Q: The target is a YdhG-like domain-containing protein from Actinomycetes.

Target sequence: MGKPQTVDEYIGGFAGQGRELLEQVRALVLDAVPAASEAIKWGHPAWVHPSGTILFMVSGHTKHANVVFTPSTREAFDADLADFATGKGSVKLPYGRPVPGDLLRRMMAFRVREHEDDGVLWM

Starting binder: SELRGLKRFFLRVKGKPTWKPEVRAELRRLIRTAKDPRARDIFKELLRGLPRMTVNTMYLYFELLVGD

A: All structures and outcomes here are computed predictions, not experimental measurements.

Q: What happens when the binder's arginine 38 goes to isoleucine and asparagine 56 to histidine?

A: Arg38, in helix 3, grazes the target's Gly43, and Asn56, in helix 4, grazes its Lys88. The pair is expected to hurt. Ile38 makes no lasting contact, His56 still only grazes Lys88, and the binder's Leu60 loses the target's Val68. That lost packing may explain the cost.

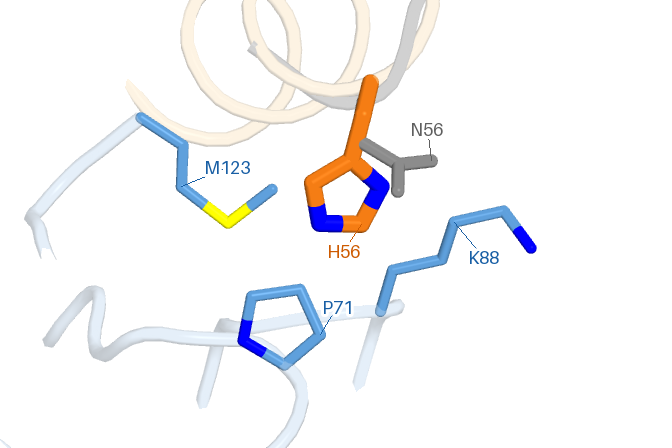
Asparagine 56 to histidine, with the old side chain gray, the new one orange, and target Pro71, Lys88 and Met123 blue. Throughout, dashed lines are the polar contacts of just the one model drawn; the text follows the consensus of the predictions, so the two can differ.

Q: And glutamate 63 to asparagine?

A: Glu63, in helix 4, lies against the target's Gly87 to Ser90 stretch, hydrogen bonding to three backbone positions and the Ser90 side chain. Its own backbone bonds to target Asn66. The edit is expected to hurt. Asn63 holds only Asn66 and Ser90, and the binder's Glu45 loses its salt bridge to target Lys3. A shorter, neutral side chain probably cannot gather the same backbone groups.

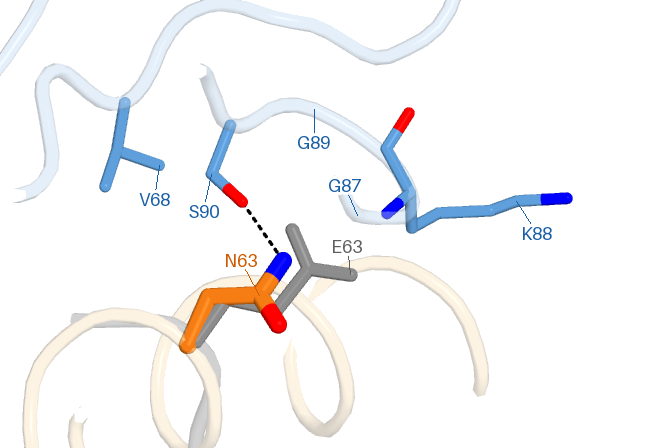
Glutamate 63 to asparagine, beside target Gly87 to Ser90.

Q: What about tyrosine 61 to tryptophan with glutamate 63 to arginine?

A: Tyr61, in helix 4, rests on target Trp42, while Glu63 holds the target's Lys88 loop. Together the edits are expected to hurt badly, leaving no reliable bound model. Arginine seems ill suited to replace a hydrogen bond acceptor, though tryptophan may contribute.

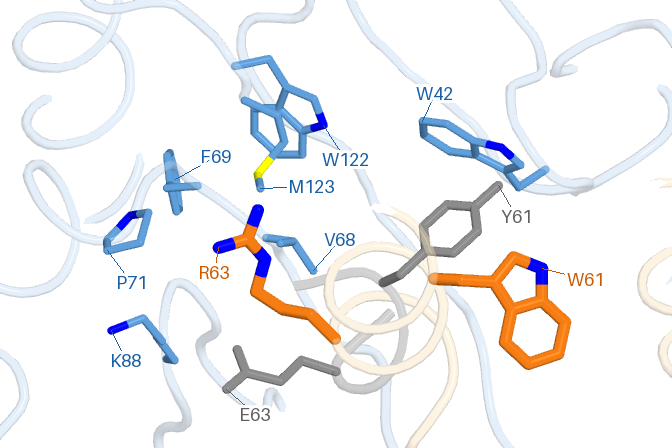
Tyrosine 61 to tryptophan and glutamate 63 to arginine, with target Trp42 and Lys88.

Q: How does aspartate 68 to glutamate fare?

A: Asp68, at the binder's tail, brushes target His64 and Lys92. Little change is expected, so the start remains the best design so far. Glu68 brushes target Asn66, and the binder's Gly67 gains a backbone hydrogen bond to His64. Either acid seems acceptable at this edge.

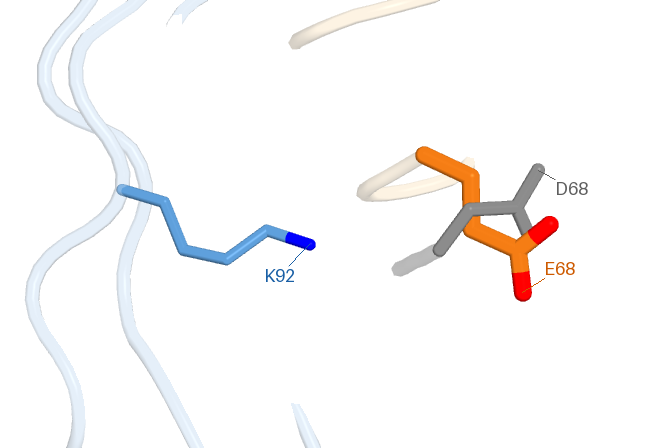
Aspartate 68 to glutamate, near target Lys92.

Q: And arginine 52 to leucine?

A: Arg52, in helix 3, has only glancing contact with target Met123. This edit is expected to hurt greatly. The binder can no longer be placed with confidence, which so faint a contact does not explain.

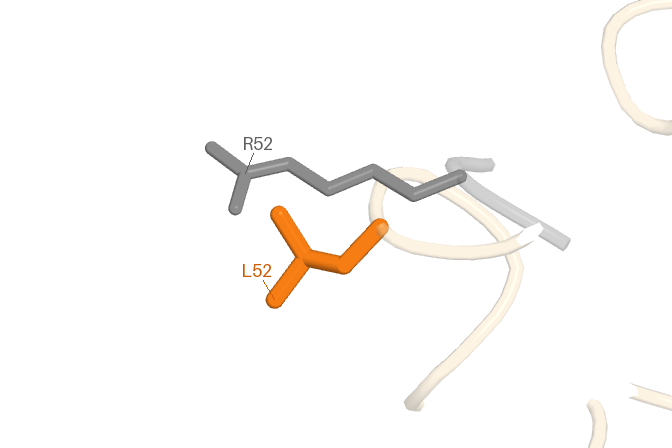
Arginine 52 to leucine, with no target residue close enough to draw.

Q: What of asparagine 56 to glutamate plus glutamate 63 to serine?

A: Asn56 skims target Lys88, and Glu63 bonds to that loop. The combination is expected to hurt. Glu56 skims target Pro71, Ser63 keeps only the backbone bond to target Asn66, and the binder's Glu45 again loses its salt bridge. Serine is probably too short, and an acid at 56 appears to be no substitute.

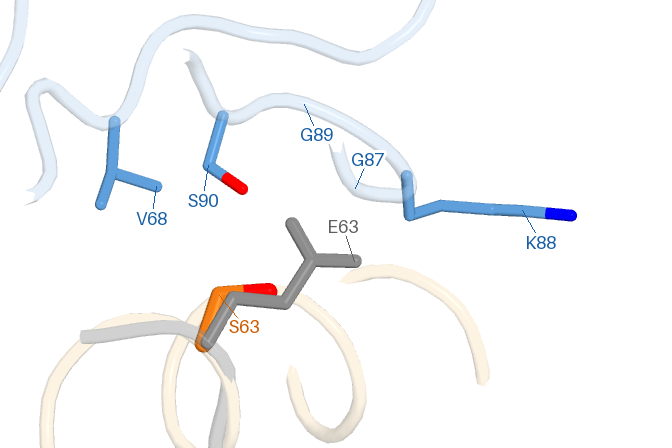
Glutamate 63 to serine, beside target Gly87 to Ser90.

Q: Suppose glutamate 45 goes to valine and leucine 64 to tyrosine?

A: Glu45, in helix 3, pairs with target Lys3 and bonds to the Trp42 backbone. Leu64, in helix 4, nestles among target His44, Met57, Val58, Ser59 and Val68. These edits are expected to hurt severely, and no dependable complex emerges. Valine cannot form the salt bridge, and tyrosine may overfill the pocket.

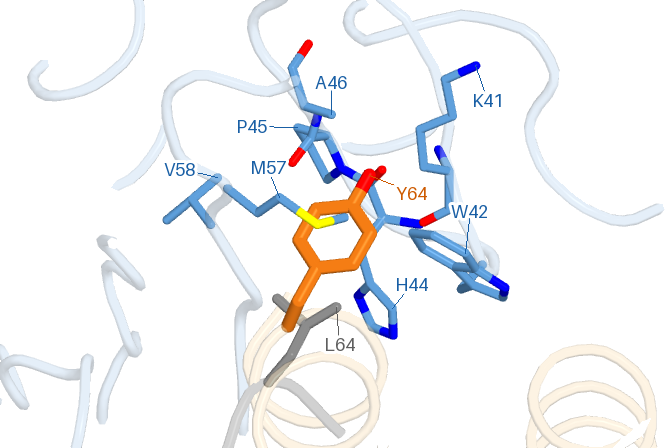
Leucine 64 to tyrosine, laid onto the earlier design's pose, near target Trp42, His44 and Met57.

Q: And glutamate 63 to tryptophan with leucine 64 to glutamine?

A: The old residues occupy the target's Lys88 loop and Met57 pocket, respectively. Replacing both is expected to hurt a great deal. The binding position becomes uncertain, perhaps because the loop loses its acid while a polar group enters a greasy pocket.

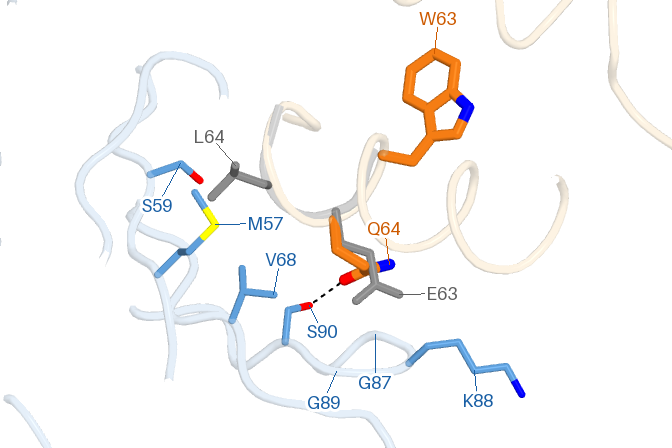
Glutamate 63 to tryptophan and leucine 64 to glutamine, with target Met57, Val68 and Lys88.

Q: What does glutamate 63 to tyrosine do alone?

A: It removes the carboxylate bonded to target Lys88, Gly89 and Ser90, and is expected to hurt badly. No trustworthy arrangement remains, suggesting that a bulky ring cannot reproduce those bonds.

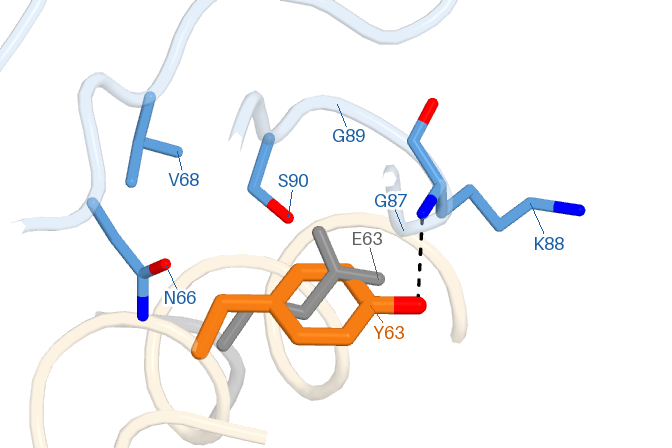
Glutamate 63 to tyrosine, near target Asn66 and Gly87 to Ser90.

Q: And tyrosine 61 to phenylalanine?

A: Tyr61 leans on target Trp42. The edit is expected to help greatly, and this becomes the best design so far. Phe61 keeps that contact, while the binder's Ile42, Met53 and Leu60 gain packing against target Trp42, Met123 and Gly89, respectively. Dropping the hydroxyl may let these largely nonpolar surfaces settle closer.

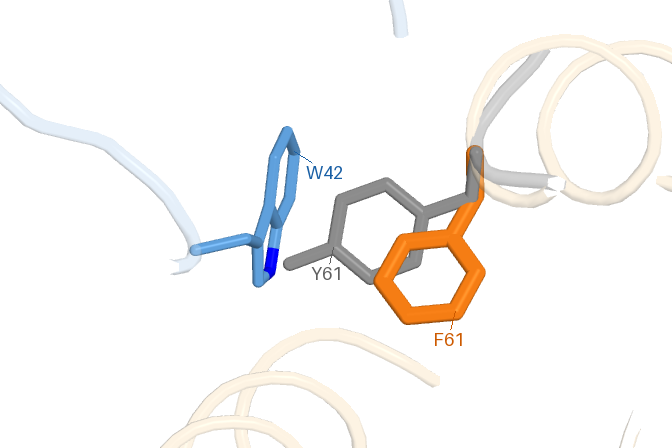
Tyrosine 61 to phenylalanine, against target Trp42.

Q: From there, what about phenylalanine 61 to isoleucine and glutamate 63 to lysine?

A: Phe61 meets target Trp42, and Glu63 grips the Lys88 loop. This round is expected to hurt heavily, with no convincing bound structure. Losing the ring, reversing the charge, or both could be responsible.

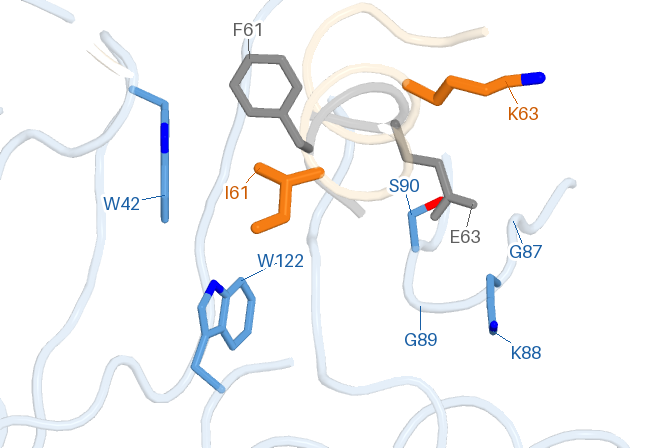
Phenylalanine 61 to isoleucine and glutamate 63 to lysine, with target Trp42 and Lys88.

Q: How about glutamate 63 to leucine with leucine 64 to asparagine?

A: Glu63 supplies hydrogen bonds around target Ser90, and Leu64 fills the Met57 pocket. The pair is expected to hurt severely. Placement is unreliable, plausibly because the polar site now gets a hydrocarbon and the greasy site an amide.

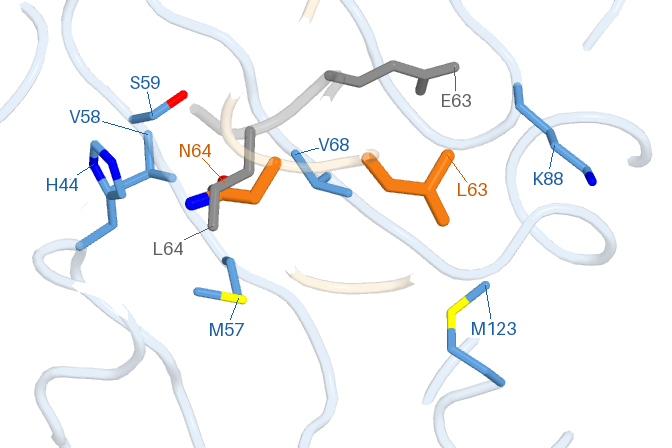
Glutamate 63 to leucine and leucine 64 to asparagine, with target His44, Met57 and Lys88.

Q: And leucine 64 to alanine?

A: Leu64 touches target His44, Met57 and Val68, among others. Trimming it is expected to hurt sharply, and the complex cannot be modelled with confidence. In this version of the binder, a methyl group probably supplies too little packing.

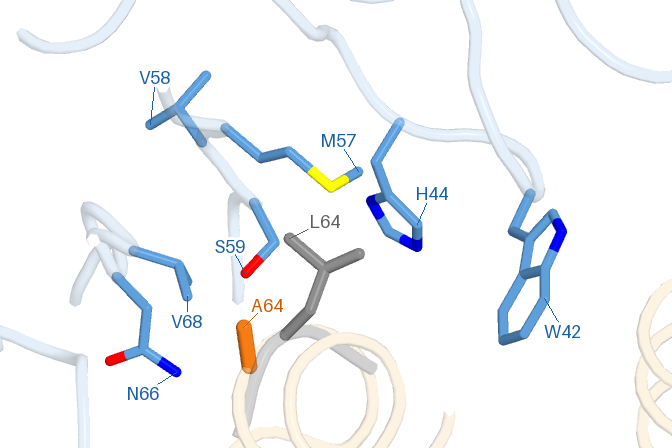
Leucine 64 to alanine, among target His44, Met57 and Val68.

Q: What about threonine 57 to serine and leucine 64 to valine?

A: The binder's Thr57, in helix 4, contacts target Met123, and Leu64 sits in the pocket. The edits are expected to help, and both are carried forward. Ser57 retains Met123. Val64 trades packing against target Val58 and Ser59 for Trp122, keeping its backbone bonds to target Ser59 and His61, while the binder's Leu60 loses target Gly89. Valine may fit more neatly, but neither edit is isolated.

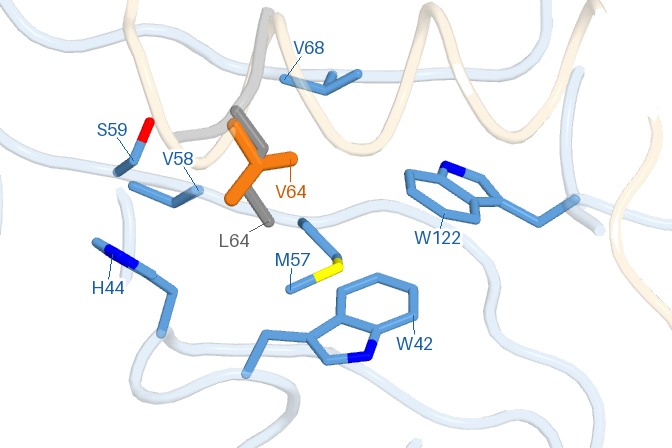
Leucine 64 to valine, among target His44, Met57, Val68 and Trp122.

Q: And glutamate 63 to phenylalanine?

A: Glu63 still bonds to the target's Lys88 loop. The swap is expected to hurt badly and yields no credible docking, probably because the ring offers those backbone groups no comparable partner.

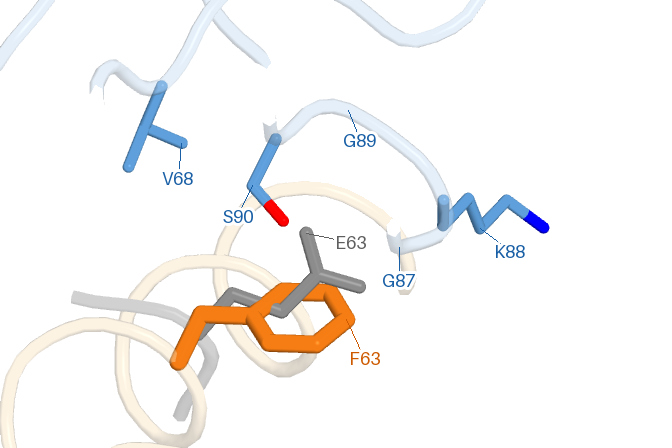
Glutamate 63 to phenylalanine, beside target Gly87 to Ser90.

Q: What follows from glycine 49 to aspartate and leucine 65 to valine?

A: Gly49, in helix 3, has no stable contact, while Leu65, in helix 4, lies against target Trp42 and His44. This pair is expected to help and joins the best design so far. Asp49 forms a salt bridge with target Lys41, hydrogen bonds to Trp42 and touches Met123. Val65 only grazes the target, and the binder's Arg52 comes near the similarly charged Lys41. The new polar contacts may outweigh those costs, although the edits' shares are unknown.

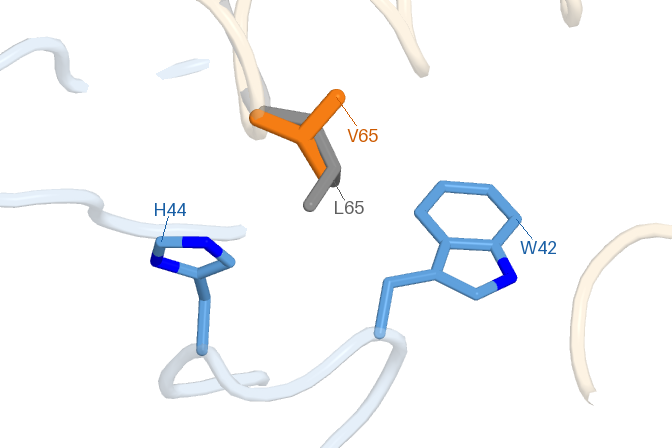
Leucine 65 to valine, near target Trp42 and His44.

Q: And tyrosine 59 to aspartate with valine 64 to alanine?

A: Tyr59, in helix 4, rests against target Lys88, and Val64 occupies the pocket. The result is expected to be about even, so neither edit is kept. Asp59 adds a salt bridge to Lys88, the binder's Asn56 bonds to that lysine, and Asp49 gains packing against target Trp42. Ala64 keeps its backbone bonds but packs only against target Met57. The gains may offset the emptier pocket.

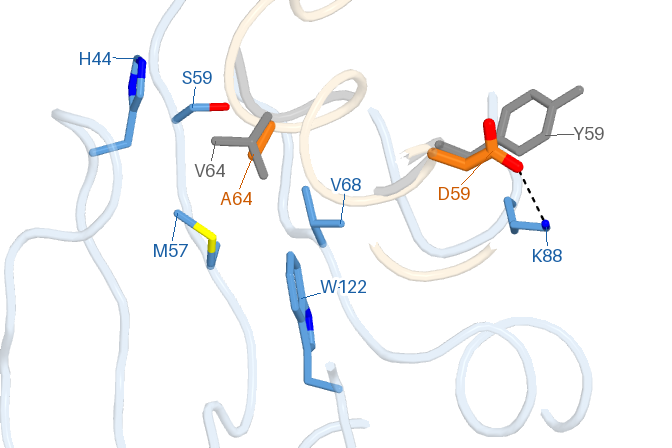
Tyrosine 59 to aspartate and valine 64 to alanine, with target Met57 and Lys88.

Q: Which design comes out best overall?

A: The one carrying Asp49, Ser57, Phe61, Val64 and Val65, which together are expected to help greatly over the start and give a confidently predicted interface.

Its sequence: SELRGLKRFFLRVKGKPTWKPEVRAELRRLIRTAKDPRARDIFKELLRDLPRMTVNSMYLFFEVVVGD

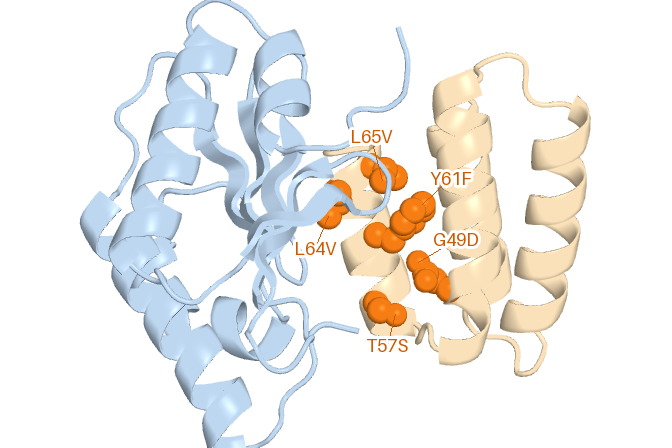
The whole final complex, with the target pale blue, the binder pale orange and side chains that differ from the start as orange spheres.

Q: What does this target want from a binder?

A: The predictions favor glutamate at binder position 63, reaching the target's Lys88 to Ser90 backbone, as every variant replacing it fares worse. They favor valine or leucine at 64 for the target's Met57 pocket, phenylalanine at 61 against its Trp42, and leucine at 60 across its Val68, Pro71 and Trp122. On helix 3, acids at 45 and 49 complement target Lys3 and Lys41.

They disfavor leucine at 52 and, without compensating contacts, alanine at 64. Polar or aromatic residues at 64 also look risky, though they appear only alongside other edits.